# Designing a minibinder against the ribonuclease VapC

This site on the bacterial ribonuclease VapC poses a mixed chemical problem. Its largely helical surface sets small alanines among bulky aromatics and charged arginines, so a binder must fit uneven nonpolar ground while accommodating polar groups.

Target sequence: MTVFADSNVLVYAASGRPADAAKAVRARQIVREEKVVISFQVLQEFYANAVHPRKLALTRAQAAAYCRAWLAFPVAPLGAGTFVRTLETAMRYRISHWDAAILAAALESGCRIVYSEDLNHGQDYGGVRVENPFRSS

Starting binder, 75 residues: SKQPVINVIEIMLILAKKNASEDDPEGRRLIAALEKTISILRHGDPSDPEAAAFIDRQLRAFQAFIARVKRERAQ

Predicted complex (target, then binder):
């Protein structure tokens, strides 16, 4: 099954922070085992978190090296149609523009599952279910 | 600290293993080279110009490998 990965999955996979150790193991398992799709927005959000002093605190060169690695995944294209779907999704479900953009990219990629820590676990958004893979089971 | 660099090479290793088919000599060579890169970073002197040049070549080889795999899958 193909899953769409939100940026926090990639951030955890890249994290060397001790507090993230369990989530890093789970994120790297997803990267290894699932068919993962991402978007341009996911890459941009990853980069911002990667260089952020209170997040991964990586150098620009290190963050760029990760982004080059993540390009091994299919990257959902962005077009005017994706943007219109983003607007419609944000209005319909009363969510932020950026959350709606993640869901719109997932829908247009044919993904039925989005892995995200930040979106509502178990919520269905017009045929795309959000799952938090980092929940305690 | 060299741990952040080790971490990105580990991700590249995961992705190389995921994308290499059973009969893929380029993929096998890349995997072995990435494993050696991790060893150099952990046990050697990564500031050595020869080690740095080797590491840089493996990062470029990873990009070329992924580009080839993606082209083959698009056909």
């Amino acid at each position: 099954m193909t899953v769409f990965a939100d940026s926090n999955v990639l951030v955890y996979a890249a994290s060397g922070r001790p507090a993230d150790a369990a989530k890093a193991v789970r994120a790297r398992q997803i990267v290894r085992e699932e068919k993962v799709v991402i978007s341009f927005q996911v890459l941009q959000e990853f980069y911002a978190n990667a260089v952020h002093p209170r997040k991964l605190a990586l150098t620009r060169a290190q963050a760029a090296a990760y982004c080059r690695a993540w390009l091994a995944f299919p990257v959902a294209p962005l077009g005017a149609g994706t943007f219109v779907r983003t607007l419609e999704t944000a209005m319909r479900y009363r969510i932020s523009h950026w959350d709606a953009a993640i869901l719109a990219a997932a829908l247009e990629s044919g993904c039925r599952i989005v892995y995200s820590e930040d979106l509502n676990h178990g919520q269905d958004y017009g045929g795309v279910r959000v799952e938090n893979p980092f929940r305690s089971s | 600290s060299k741990q952040p660099v080790i971490n990105v090479i580990e991700i590249m290793l995961i992705l190389a293993k995921k994308n290499a088919s059973e009969d893929d000599p380029e993929g096998r060579r890349l995997i072995a080279a990435l494993e050696k890169t991790i060893s150099i970073l952990r046990h050697g002197d990564p500031s050595d110009p020869e080690a740095a040049a080797f590491i840089d070549r493996q990062l470029r080889a990873f990009q070329a490998f992924i580009a080839r795999v993606k082209r083959e899958r698009a056909q």

The binder meets the target through its first and third helices. Structures and outcomes here all come from computer prediction, not measurement. Each mutant is built on, and compared with, the best design so far, and mutated positions always belong to the binder.

## V to I at position 8, Q to R at position 58, Q to E at position 63

Q: Is this mutant worth pursuing for binding?

A: Yes, it is predicted to bind better. In helix 1, the larger I8 keeps valine's contacts with target A65 and Y66 and reaches Q62, though a backbone hydrogen bond to Y66 disappears. In helix 3, E63 adds a salt bridge to target R68, while R58 makes no lasting contact. Binder L59 also settles against target A65 and R68. Packing and charge pairing may both help, but their effects cannot be separated. All three mutations carry forward.

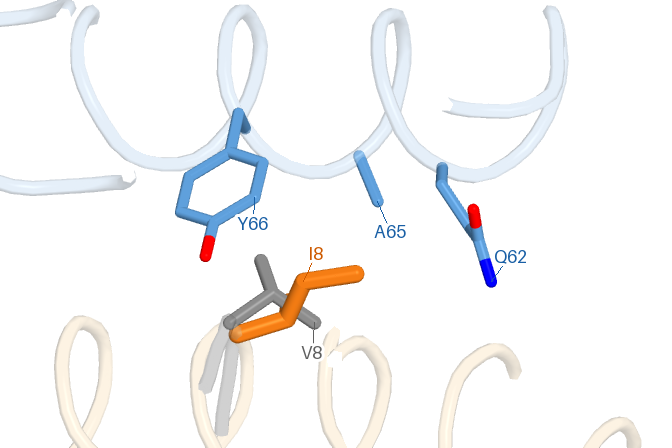
V to I at position 8 beside target Q62, A65 and Y66, with the old side chain gray, the new one orange and target residues blue. The close-ups each come from a single predicted structure, whose polar contacts are dashed; a bond that most other predictions lack is treated as absent in the text.

## R to A at position 60

Q: Does this mutation reduce affinity for the target?

A: No, predicted affinity seems steady. Binder R60, in helix 3, only grazes target R68, and alanine makes no lasting contact, so there is apparently little to lose. R60 stays.

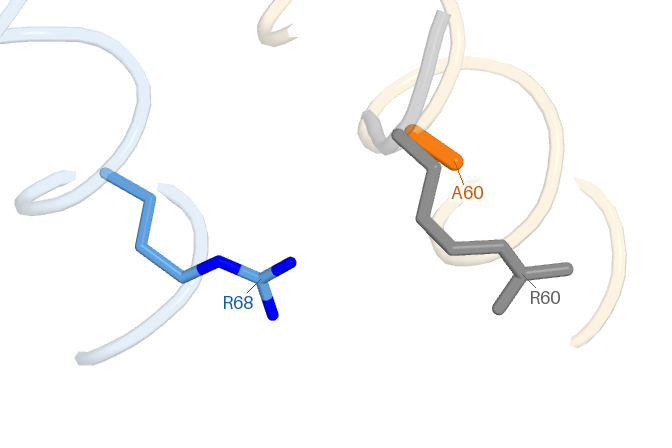
R to A at position 60, with target R68.

## N to Y at position 19

Q: Could you check whether this gives the target a stronger partner?

A: No, the prediction is an equivalent one. Tyrosine reaches target A72 from helix 1, where asparagine had no stable contact, but binder K70 loses its hydrogen bond to the backbone of target F73. Gain and loss may cancel, and N19 stays.

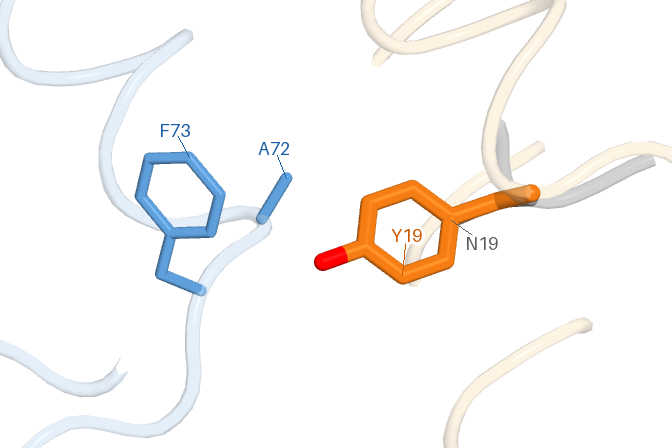
N to Y at position 19, with target A72 and F73.

## K to R at position 18

Q: Is this mutant worth pursuing?

A: Not for binding, which is predicted to be about unchanged. From helix 1, lysine hydrogen-bonds to the backbone of target V31 and E34 and rests against R32. Arginine keeps those bonds and trades the R32 packing for another backbone bond. Either long, positive donor appears to suit these carbonyls. K18 stays.

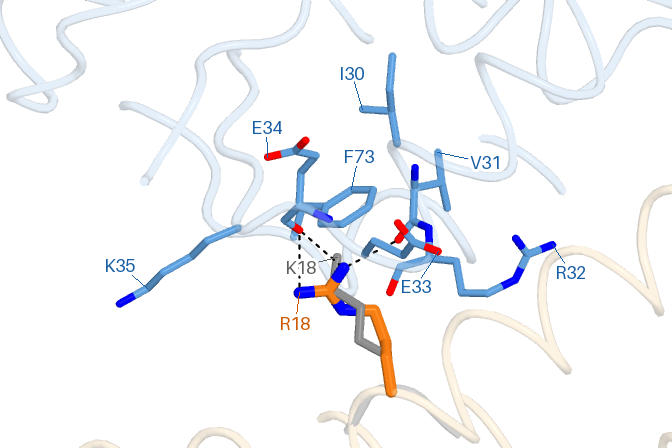
K to R at position 18, with target V31, R32 and E34.

## L to A at position 59, F to N at position 62, I to P at position 66

Q: Do these mutations reduce affinity?

A: Yes, predicted affinity falls sharply. Binder L59 and F62 cover target A65, R68, A69 and A72, and neither replacement holds a contact. P66 touches target R68 and L71 instead of A72, and binder E63 loses its salt bridge. Lost nonpolar bulk and a proline that may distort helix 3 are both plausible causes. The mutant is dropped.

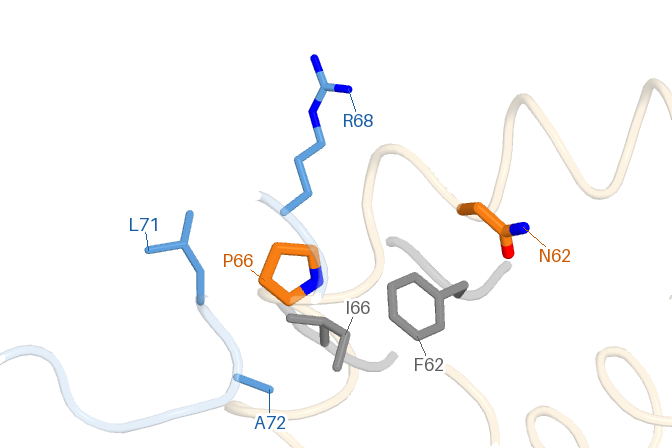
I to P at position 66 and F to N at position 62, with the old binder laid onto the new pose beside target R68, L71 and A72.

## I to V at position 8, L to G at position 59, F to L at position 62

Q: Does this combination make a stronger partner?

A: No, a weaker one is predicted. Binder V8 regains its backbone bond to target Y66 but loses Q62. Binder G59 gives up target A65 and R68, and L62 keeps A69 but misses A72. All three side chains shrink, which probably leaves the target's alanines less well covered. None is kept.

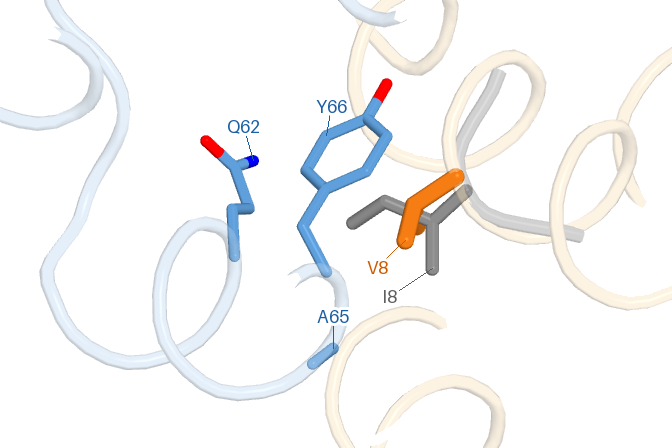
I to V at position 8, with target Q62, A65 and Y66.

## I to Y at position 14

Q: Is tyrosine here worth pursuing for binding?

A: No, it is predicted to bind worse. Both side chains lie against target R28 and R32, but the neighbors in helix 1 change. Binder I11 loses target A13 and Y66, and binder L15 trades V31 for A72. The bulky ring may nudge the helix out of its seat. I14 stays.

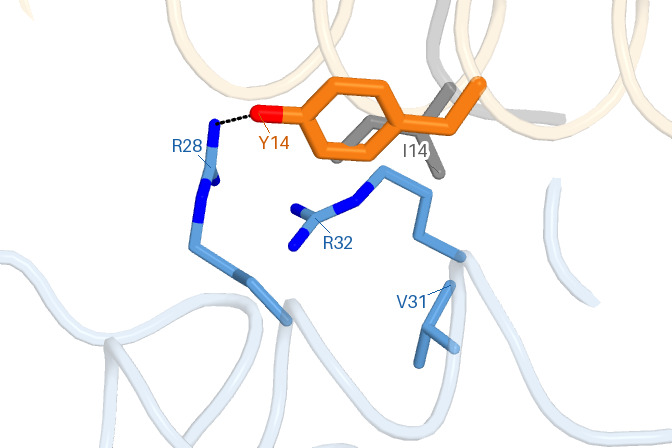
I to Y at position 14, with target R28, V31 and R32.

## I to M at position 14, S to T at position 47, E to Q at position 63

Q: Does this set lower affinity?

A: Yes, computed affinity seems to decrease. Binder M14 trades target R28 for V31, while binder I11 loses A13 and L15 loses V31, echoing the tyrosine mutant. Binder Q63 replaces the salt bridge to target R68 with a hydrogen bond. Position 47, in a loop, has no lasting contact either way. Poorer fit or lost charge could be responsible, and the set is discarded.

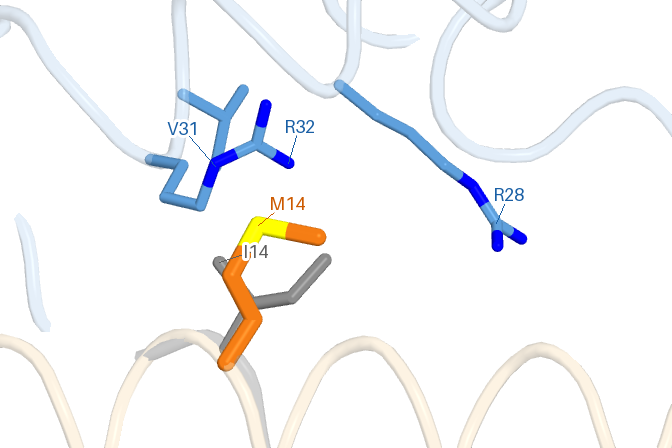
I to M at position 14, with target R28, V31 and R32.

## E to S at position 10

Q: Could you check whether serine makes a stronger partner?

A: No, the modelled partner is about equivalent. Serine gives up the salt bridge from helix 1 to target R28 at no clear cost. Perhaps water solvates those charges about as well as they satisfy each other. E10 stays.

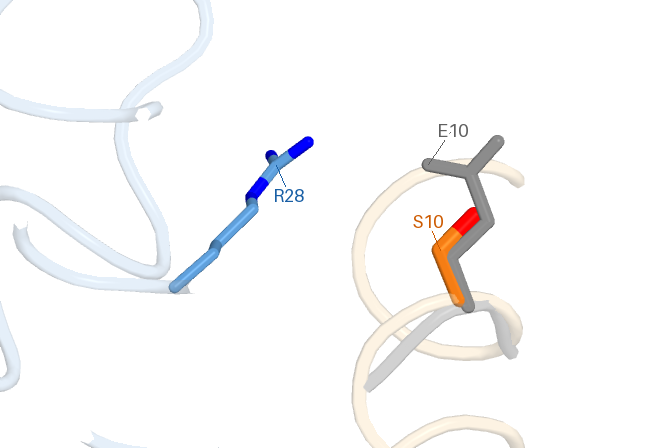
E to S at position 10, with target R28.

## K to R at position 18, E to D at position 63, K to Q at position 70

Q: Is this trio worth pursuing for binding?

A: No, it is expected to bind worse. Binder R18 keeps the backbone bonds and touches target F73. The shorter D63 retains the salt bridge to target R68 but loses the packing. In helix 3, Q70 still bonds to target L71 but loses A72 and F73. Since R18 alone is neutral, suspicion falls on the two shortened side chains. None carries forward.

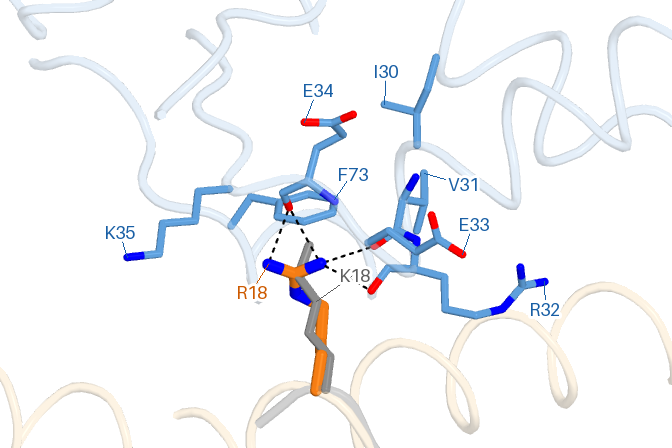
K to R at position 18, with target V31, R32, E34 and F73.

## I to M at position 55

Q: Does methionine here reduce affinity?

A: No, predicted affinity seems to increase. Isoleucine in helix 3 only brushes target A65, whereas methionine sits against it. Binder P4 also gains contact with target L58, though binder K70 loses its bond to F73. A longer, flexible nonpolar side chain plausibly closes the gap above the small alanine. M55 joins the best design so far.

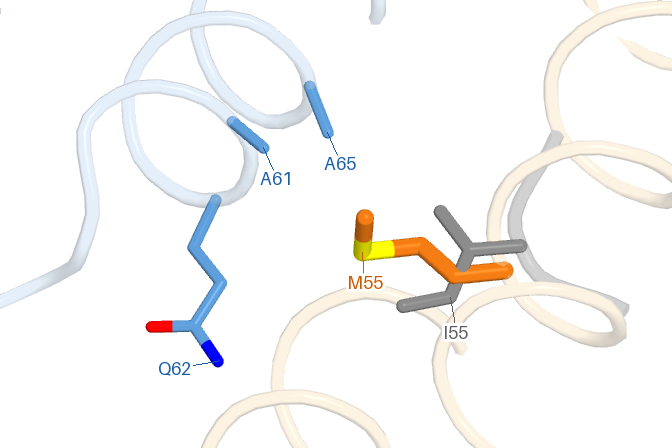
I to M at position 55, with target A61, Q62 and A65.

## L to I at position 15, K to I at position 18, L to N at position 59

Q: Do these mutations give the target a stronger partner?

A: No, a much weaker one is predicted. In helix 1, I15 keeps target A69 and W70 but loses leucine's reach to V31 and F73. Binder I18 has no side-chain donor for the target backbone. The polar N59 leaves target A65 and R68, and binder M55 loses A65 too. Both helices seem to loosen, with no single culprit identifiable. The mutant is set aside.

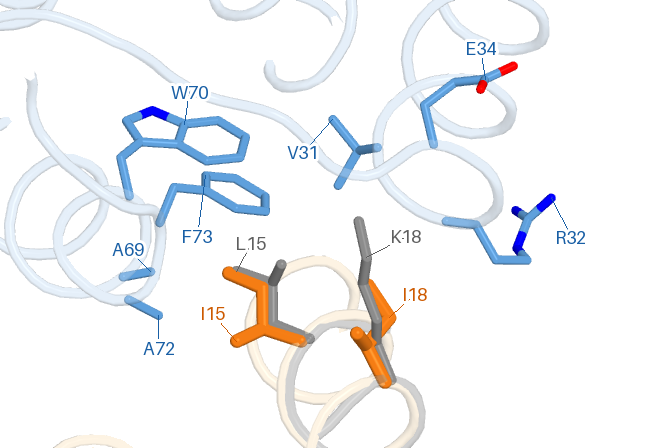
L to I at position 15 and K to I at position 18, with target V31, E34, A69, W70 and F73.

## V to A at position 5, I to L at position 11, K to L at position 18

Q: Is this mutant worth pursuing for binding?

A: No, it is predicted to bind far worse. Binder A5 loses only a glancing touch on target Q62. Binder L11 stays on target Y66 and W70 but shifts from A13 and R28 to A69. Binder L18 touches target R32 without lysine's backbone bonds. Those missing bonds and the altered branching at position 11 are the likelier causes. Nothing is kept.

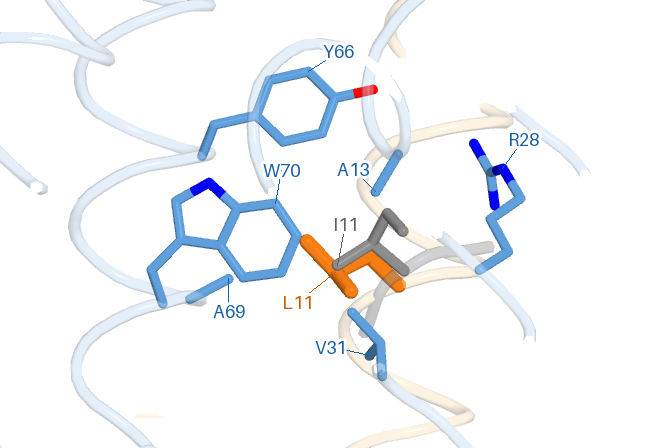
I to L at position 11, with target A13, R28, Y66, A69 and W70.

## N to Q at position 7, I to M at position 11, L to F at position 15

Q: Do these helix 1 mutations reduce affinity?

A: Yes, modelled affinity seems to decrease. Position 7 only skims the target before and after. Binder M11 loses target A13, while F15 keeps leucine's contacts and adds A72. Binder E10 and I14 both lose target R28, suggesting that the new shapes displace the helix. The mutant is dropped.

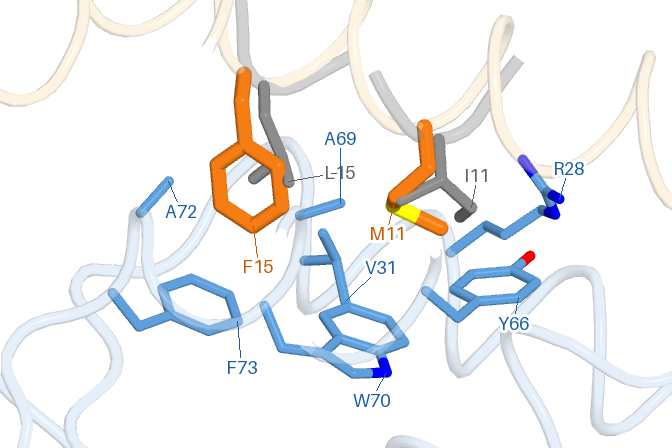
L to F at position 15 and I to M at position 11, with target R28, Y66, W70, A72 and F73.

## E to W at position 10, L to T at position 59, K to L at position 70

Q: Could you check whether this set makes a stronger partner?

A: No, the predicted partner is far weaker. Binder W10 lies against target R28, which binder I11 and I14 no longer contact. Binder T59 loses target A65 and R68, and L70 loses both A72 and the backbone bond to L71. Since serine is tolerated at position 10, tryptophan's bulk or the helix 3 losses are likelier causes than the missing salt bridge. None is retained.

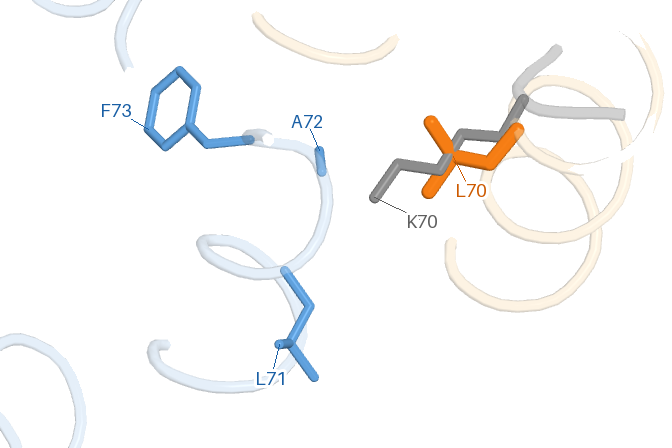
K to L at position 70, with target L71, A72 and F73.

## E to Q at position 10

Q: Is glutamine here worth pursuing?

A: Not for binding, which is computed to be about the same. A hydrogen bond replaces the salt bridge to target R28. As with serine, the charge appears dispensable. E10 stays.

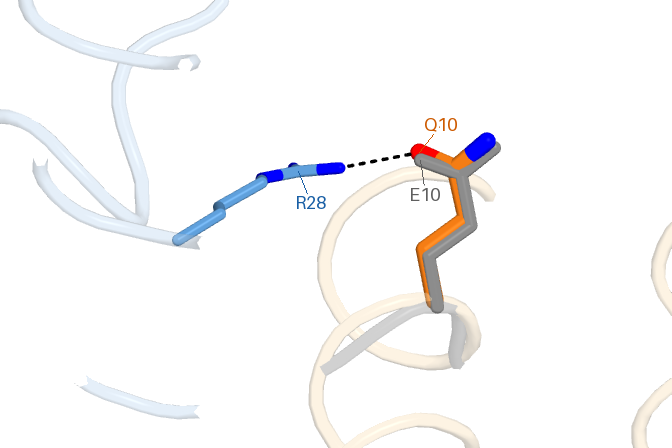
E to Q at position 10, with target R28.

## What this target wants from a binder

The best design overall carries V to I at position 8, I to M at position 55, Q to R at position 58 and Q to E at position 63. It is predicted to bind better than the start, through a confidently modelled interface.

Final sequence: SKQPVINIIEIMLILAKKNASEDDPEGRRLIAALEKTISILRHGDPSDPEAAAFMDRRLRAFEAFIARVKRERAQ

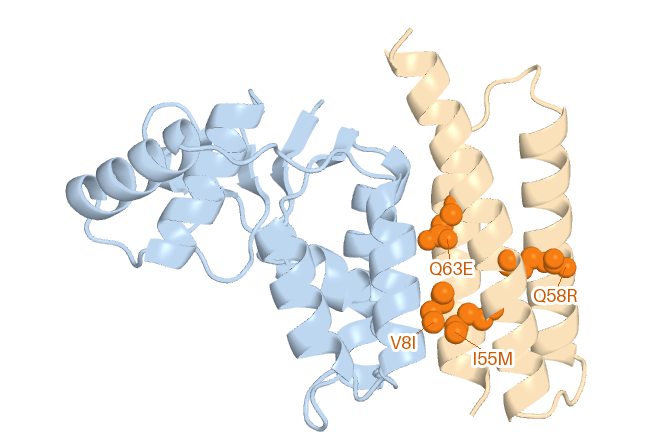
The final complex, with the target pale blue, the binder pale orange and side chains that differ from the start as orange spheres.

The predictions favor closely fitted nonpolar side chains on both helices. In helix 1, binder I8, I11, I14 and L15 cover the surface around target V31, Y66 and W70. In helix 3, binder M55, L59, F62 and I66 cover target A65, A69 and A72.

Around that core, they favor lysine or arginine at position 18 and lysine at position 70 for the target's backbone carbonyls, and glutamate at position 63 for target R68. Position 10 tolerates serine or glutamine, and the single changes at positions 19 and 60 matter little.

They disfavor tyrosine at position 14. With less certainty, because these mutations come in groups, they also disfavor reshaping positions 11 and 15, small or polar residues at positions 59 and 62, nonpolar residues at positions 18 and 70, and proline within helix 3.